Mutating a nanobody against a gamma-glutamylcyclotransferase

The target is a gamma-glutamylcyclotransferase from Flammeovirgaceae.

Target sequence: MNSYLFVYGTLMKDFPNAMAEFLHNHSNFVGKGTVNGILYSVTNWHFPYPIAVLNSQDQKIFGEIFHIYPGKIKKVFDVLDQYEGVGEQFSQPNEYTRTEVSISISEQEKVLKCWIYSSSKTSHNLSVIKSGNFRQFLKDNPC

Starting nanobody, numbered sequentially along the chain: EVQLVESGGGVVQPGGSLRLSCVASRISSSYYAMAWYRQTPGNQRDWLATIKRGRGKIYADSVKGRFTVSRDNAKNTVYLQMNSLRPEDTALYYCRDDFTNYWGQGTLVTVSS

Predicted starting complex, target first:
């Protein structure tokens, strides 16, 4: 099972939530990367969060790559799948799915296959994050 | 800003149950992510459970199967149902807005015969 995870939202480095801490304590930060897709913001609450939709070749999503420690892969994904609501035990269709994609590693001409939590659909209450960059979006839209 | 108020703590015998509540004021959202933590004297706060939008629920290994987190979005309230309580569950219990660094004041749970 692949041990690389690409994150583009609240699980990125230095975010102060429990799941970000959990991920970071079970992995090494590899670096920054991009994937083709459109990043949306769910903006109907006091702290926005992003959803990636991988149906575009014209736009990029900026994120971070984590390498999960050997022997921790199943535990980490079992926890994160539960957190993201991935699986048949959750209402269908799931908000997120976990799929493997090729991530372009920043400042290198290399790709790395990583897991990503993304969505196959959008809803009417989503706004496009034009930059594809959630950190930049938070700076531009302080709460 | 979010303000968080925990309640439902008290004294209970081993094997007993308690239900903690955390009411968030000044905000209403079904997309709100909330976490429960606990702290014993001289120790860091230990993460227990997180609920995201009423369905993404995760638990620390130490409480899995005994504690259940849930939420009532109409009341802007998150609950922690604690069953099969043990003396080591004695602690000050906090809720936290999982995406900001806001904490409640805590509610004390004592598990003692």
């Amino acid at each position: 099972m692949n041990s690389y995870l690409f994150v583009y939202g609240t699980l990125m480095k230095d975010f102060p939530n429990a799941m970000a801490e959990f991920l970071h304590n079970h992995s090494n930060f590899v670096g920054k990367g991009t994937v083709n897709g459109i990043l949306y913001s769910v903006t109907n609450w006091h702290f926005p969060y992003p959803i990636a939709v991988l149906n575009s070749q014209d736009q990029k999503i900026f994120g971070e790559i984590f390498h999960i420690y050997p022997g921790k892969i199943k535990k980490v994904f079992d926890v994160l799948d539960q957190y993201e609501g991935v699986g048949e035990q959750f209402s269908q269709p799931n908000e997120y799915t976990r799929t493997e994609v090729s991530i372009s590693i920043s400042e290198q001409e290399k790709v790395l296959k990583c897991w990503i939590y993304s969505s196959s659909k959008t809803s009417h209450n989503l706004s496009v994050i034009k930059s594809g960059n959630f950190r930049q979006f938070l700076k531009d839209n302080p709460c | 800003e979010v303000q968080l108020v925990e309640s439902g703590g008290g004294v209970v015998q081993p094997g007993g149950s308690l239900r903690l509540s955390c009411v968030a004021s000044r905000i209403s959202s079904s997309y709100y992510a909330m976490a429960w933590y606990r702290q014993t004297p001289g120790n860091q706060r230990d993460w227990l459970a997180t609920i995201k939008r009423g369905r993404g629920k995760i638990y620390a290994d130490s409480v899995k199967g005994r504690f259940t987190v849930s939420r009532d979005n109409a009341k802007n309230t998150v609950y922690l149902q604690m069953n099969s309580l043990r003396p080591e569950d004695t602690a000050l219990y906090y809720c936290r807005d999982d995406f900001t660094n806001y904490w409640g004041q805590g509610t004390l749970v004592t598990v003692s015969s």

All structures and outcomes here are computed predictions, untested by experiment.

The first variant is p.Ser29Tyr + p.Gly56Asn, in CDR1 and CDR2. The starting nanobody has no reliable pose, so neither old residue has known contacts. Under these mutations, the predicted interface becomes stronger, and the variant becomes the running best. Tyr29 lies against target His46 and Phe47, while Asn56 hydrogen-bonds to the backbone of target Tyr83 and rests against Tyr83 and Phe90. Both add surface beside aromatic residues, though their contributions cannot be separated.

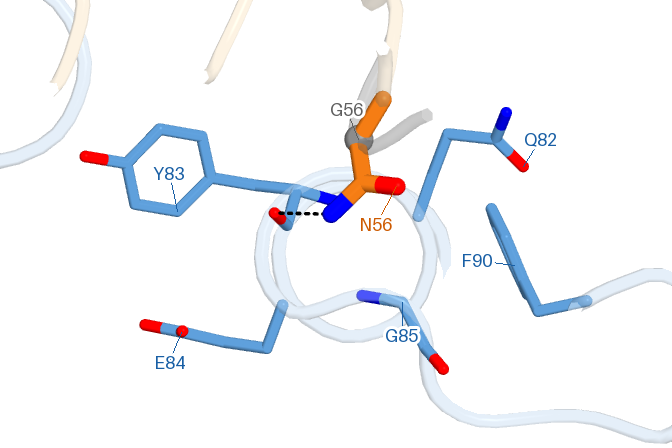
Mutation p.Gly56Asn near target Tyr83 and Phe90, with the old residue gray, the new one orange and the target blue. These views use one predicted model apiece and draw its polar contacts as dashes; some don't hold up in repeat predictions, and the text doesn't count them.

Next comes p.Asp98Phe + p.Thr100Ser in CDR3, where Asp98 sits against target Asn17 and Thr100 grazes target Pro16. Owing to this pair, the modelled complex weakens sharply. No dependable pose remains. A bulky ring may suit the polar Asn17 poorly, but either mutation could be responsible.

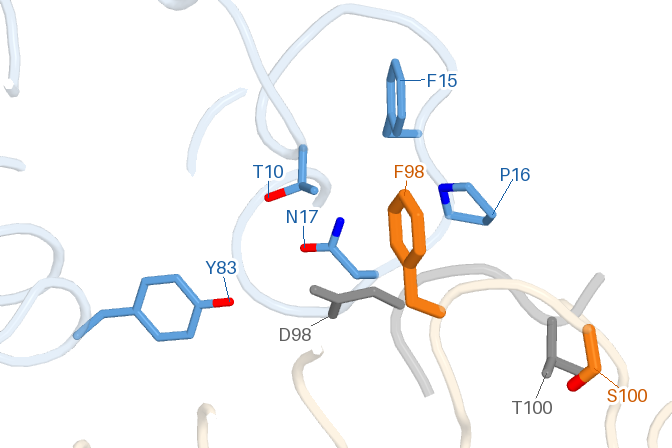
Mutations p.Asp98Phe + p.Thr100Ser near target Pro16 and Asn17.

The variant p.Asp98Ser changes only the neighbor of target Asn17. After this mutation, the predicted affinity is lower. The pose is again uncertain. Serine is small, so the loss suggests that aspartate's charge or reach matters.

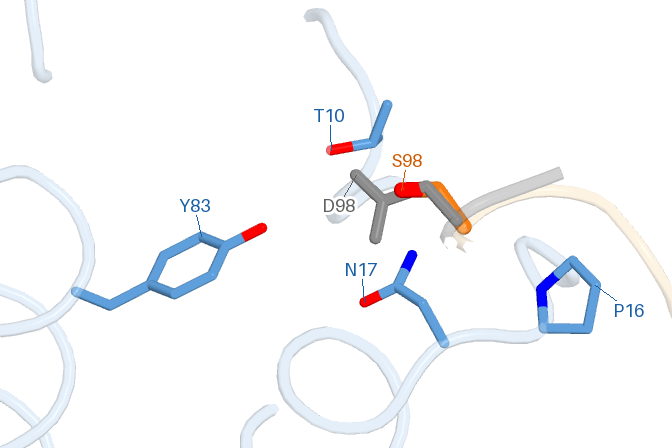
Mutation p.Asp98Ser near target Pro16 and Asn17.

In CDR1, p.Tyr32Phe removes the hydroxyl from a ring that leans on target Tyr49. With this mutation, affinity is expected to decrease. Phe32 keeps that contact and binder Lys52 gains a hydrogen bond to the target's Tyr83 backbone, but binder Phe99 leaves target Leu138. A polar group may help here, although the contacts do not show how.

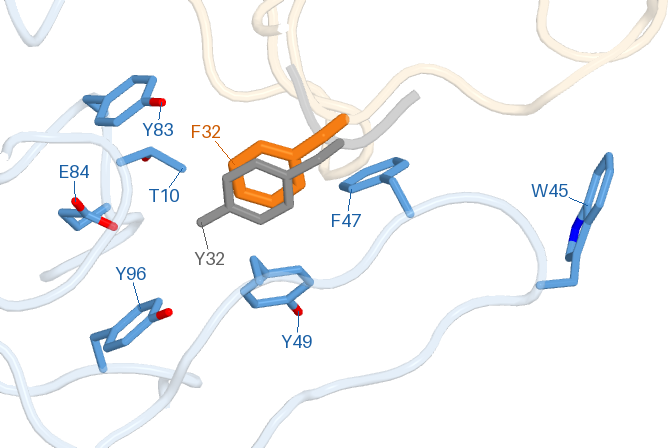
Mutation p.Tyr32Phe near target Phe47, Tyr49 and Tyr83.

The variant p.Thr50Gly + p.Asn56Arg alters CDR2. Both old residues touch target Tyr83, and Asn56 also bonds to its backbone and meets target Phe90. Under these mutations, the predicted interface becomes much weaker. The nanobody has no credible placement. Glycine may leave a gap, or arginine may be too long for the space that asparagine fills.

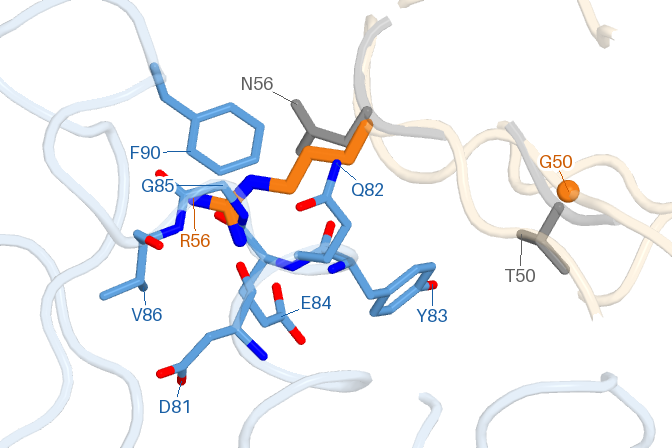
Mutations p.Thr50Gly + p.Asn56Arg, laid onto the earlier design's pose, near target Tyr83 and Phe90.

In CDR3, p.Arg96Trp replaces a residue that hydrogen-bonds to the backbone of target Pro16. Owing to this mutation, the computed complex weakens greatly. No reliable pose emerges, perhaps because a rigid indole cannot reproduce the reach and hydrogen bonding of arginine.

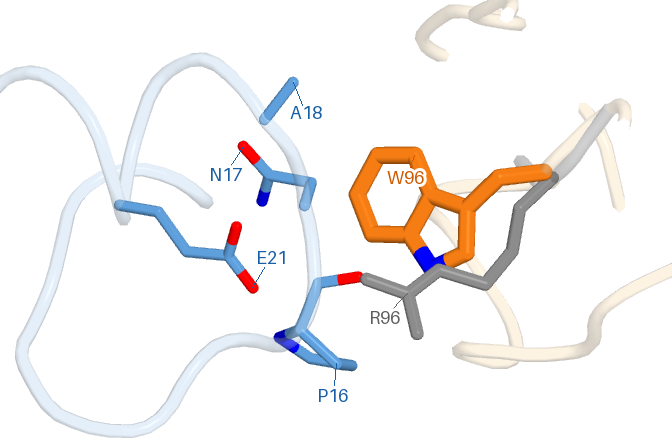
Mutation p.Arg96Trp, laid onto the earlier design's pose, near target Pro16 and Glu21.

The variant p.Tyr29Thr + p.Ala33Gly shrinks CDR1 residues: Tyr29 covers target His46 and Phe47, and Ala33 brushes target Tyr83. After these mutations, the predicted affinity is far lower. The placement becomes unreliable. Lost aromatic packing, a loop loosened by glycine, or both could explain this.

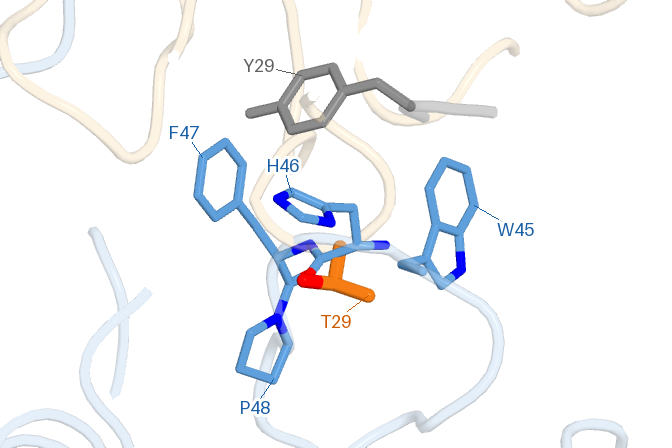
Mutation p.Tyr29Thr, laid onto the earlier design's pose, near target His46 and Phe47.

Back in CDR3, p.Asp97Trp + p.Phe99Ile changes residues that both touch target Phe47, with Phe99 also reaching target Thr10, Phe134 and Leu138. With this pair, affinity is predicted to decrease. Trp97 finds no lasting partner, and Ile99 touches Thr10, Asn17 and Phe47 but misses Phe134 and Leu138. Binder Asp98 gains a hydrogen bond to the backbone of target Ala18, while binder Tyr37 loses its bond and packing there. Reduced hydrophobic contact is a plausible cause, though neither mutation is tested alone.

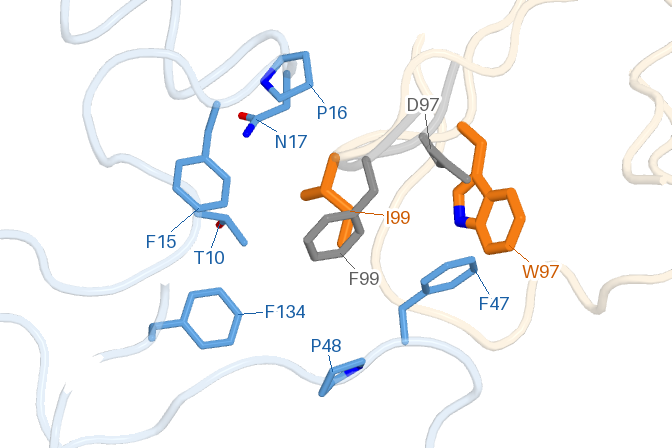
Mutations p.Asp97Trp + p.Phe99Ile near target Thr10, Phe47 and Phe134.

The variant p.Asp98Ala puts a methyl group where aspartate meets target Asn17. Under this mutation, the modelled interface becomes far weaker. No trustworthy pose is found. The drop exceeds that with serine, suggesting that a polar side chain partly substitutes for aspartate.

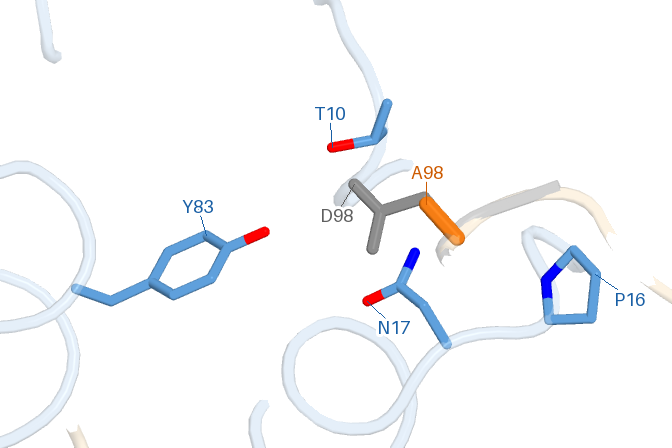
Mutation p.Asp98Ala near target Pro16 and Asn17.

With p.Thr100Arg, a long cationic side chain replaces the CDR3 threonine that skims target Pro16. Owing to this mutation, the predicted complex strengthens, and the variant becomes the running best. Arg100 itself only grazes target His46. Elsewhere, binder Lys52 and Asp98 gain hydrogen bonds to the backbones of target Tyr83 and Ala18, respectively, and binder Arg53 settles against target Phe47. Binder Tyr37 lets go of Ala18, and binder Thr50 of Tyr83. The benefit may therefore come from a shift in the overall fit.

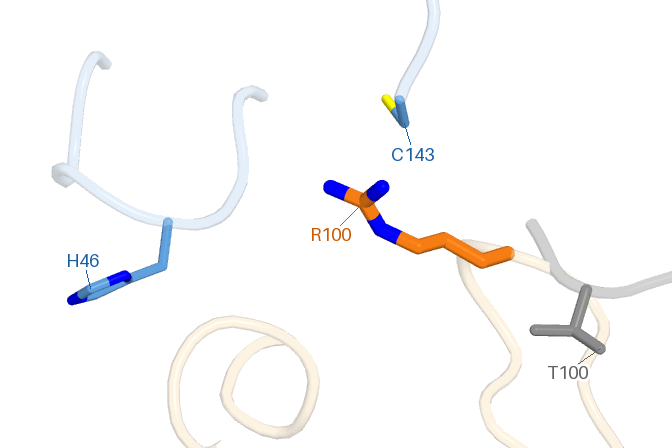
Mutation p.Thr100Arg near target His46 and Cys143.

The variant p.Tyr32His changes the CDR1 ring that now touches both target Phe47 and Tyr49. After this mutation, the predicted affinity is about the same, and the running best keeps tyrosine. His32 retains only Phe47. Binder Thr50 regains target Tyr83, while binder Lys52 loses its bond there, binder Arg53 leaves Phe47 and binder Asn56 leaves target Phe90. Since histidine is tolerated and phenylalanine costs something, a ring bearing a polar group may be what matters.

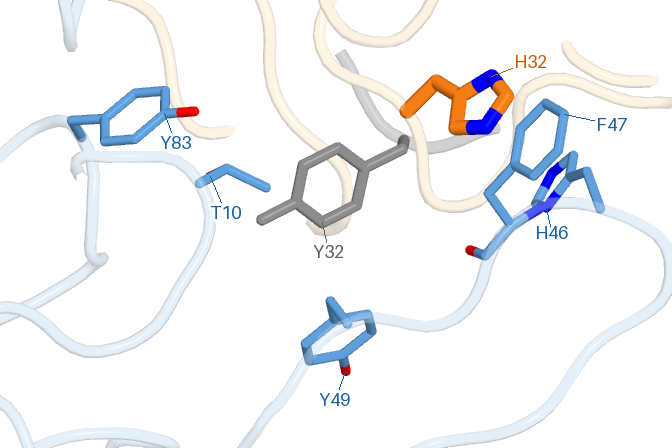
Mutation p.Tyr32His near target Phe47 and Tyr49.

In p.Tyr32Gly + p.Asp98Arg, the same ring is removed, and the charge is reversed on the aspartate that touches target Asn17 and bonds to the Ala18 backbone. With these mutations, affinity is expected to fall steeply. No convincing pose survives. Either could be to blame, although the earlier substitutions already make position 98 a suspect.

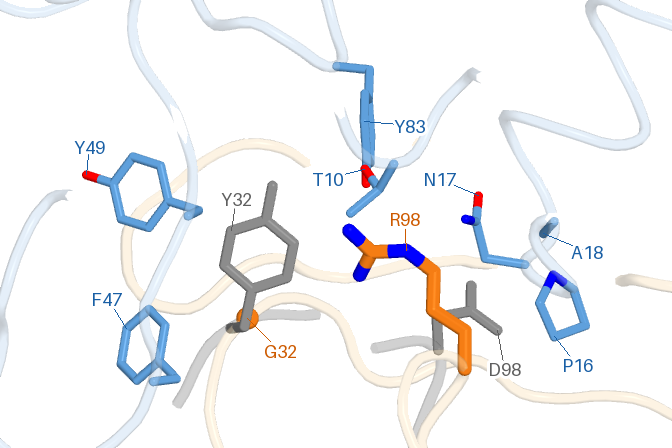
Mutations p.Tyr32Gly + p.Asp98Arg, laid onto the earlier design's pose, near target Asn17, Ala18, Phe47 and Tyr49.

The mutation p.Asn101Trp enlarges a CDR3 residue resting on target Pro16. Under it, the predicted interface becomes weaker. Trp101 still meets Pro16, but binder Tyr32 and Arg53 both lose target Phe47. The extra bulk may nudge the nanobody out of position without earning a new partner.

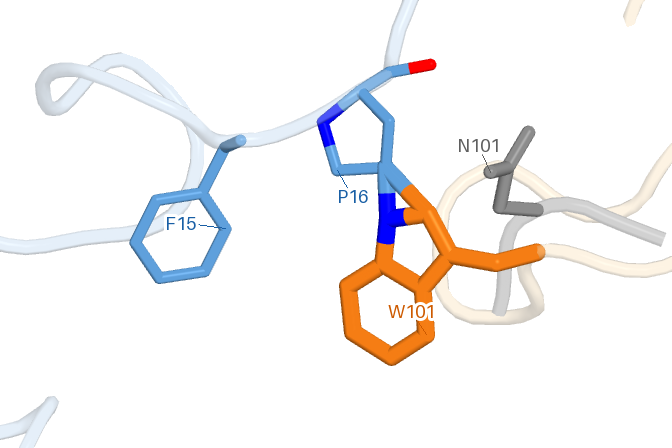
Mutation p.Asn101Trp near target Phe15 and Pro16.

The variant p.Asp98Tyr replaces the aspartate beside target Asn17 and Ala18 with a phenolic ring. Owing to this mutation, the modelled complex weakens drastically. The pose cannot be trusted. A hydroxyl on a large ring apparently cannot stand in for a compact carboxylate, which readily accepts backbone hydrogen bonds.

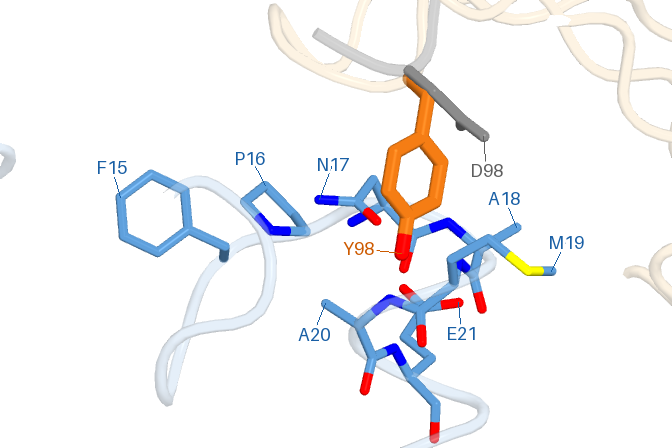
Mutation p.Asp98Tyr, laid onto the earlier design's pose, near target Asn17 and Ala18.

In CDR2, p.Ile58Val trims a carbon from a side chain lying against target Gln82 and Tyr83. After this mutation, the predicted affinity is higher, and the variant becomes the running best. Val58 keeps both contacts and adds target Met19 and Val79. Framework Tyr37 gains a hydrogen bond to target Glu21, while binder Arg53 leaves target Phe47. The shorter side chain probably lets the nanobody sit closer to these helical residues.

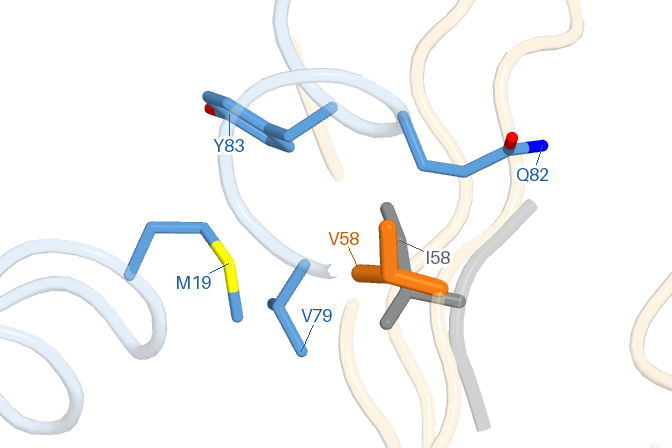
Mutation p.Ile58Val near target Met19, Val79, Gln82 and Tyr83.

The best design overall carries p.Ser29Tyr + p.Gly56Asn + p.Thr100Arg + p.Ile58Val. It has a confident modelled interface and is predicted to bind far better than the starting nanobody.

Final sequence: EVQLVESGGGVVQPGGSLRLSCVASRISYSYYAMAWYRQTPGNQRDWLATIKRGRNKVYADSVKGRFTVSRDNAKNTVYLQMNSLRPEDTALYYCRDDFRNYWGQGTLVTVSS

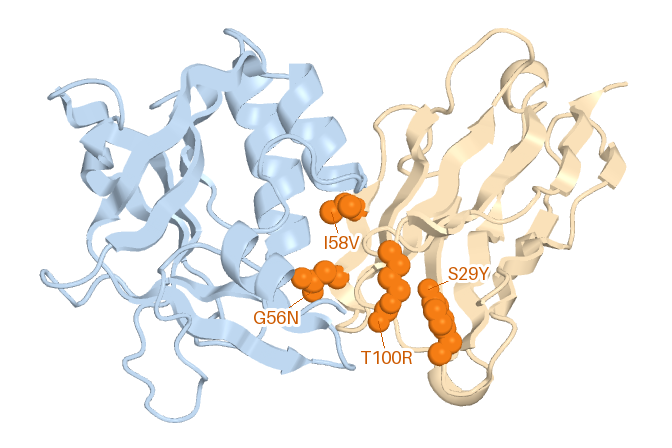
The final complex, with the target pale blue, the nanobody pale orange and side chains that differ from the start as orange spheres.

Along the target's stretch from Pro16 to Glu21, the predictions favor polar partners. Binder Arg96 bonds to the Pro16 backbone and forms a salt bridge with Glu21, Asp98 bonds to the Ala18 backbone, and a modest Asn101 rests on Pro16. The framework helps, with Tyr37 bonding to Glu21 and Trp47 covering Ala18 and Met19.

Around target Tyr83, they favor a small hydrophobic binder residue, Val58, alongside Asn56 and Lys52, which bond to the target backbone. Salt bridges link binder Lys52 to target Glu84 and binder Asp61 to target Lys75. Target Phe47 is covered by the binder's aromatic Phe99 and by a polar ring at position 32, either tyrosine or histidine, while binder Ser30 and Arg53 meet target Trp45. Tyr29 and Arg100 are retained, although neither is among the final interface contacts.

The predictions argue against replacing binder Asp98, putting tryptophan at 96 or 101, or putting phenylalanine at 32. Every variant that introduces a glycine also fares poorly, though always alongside another mutation.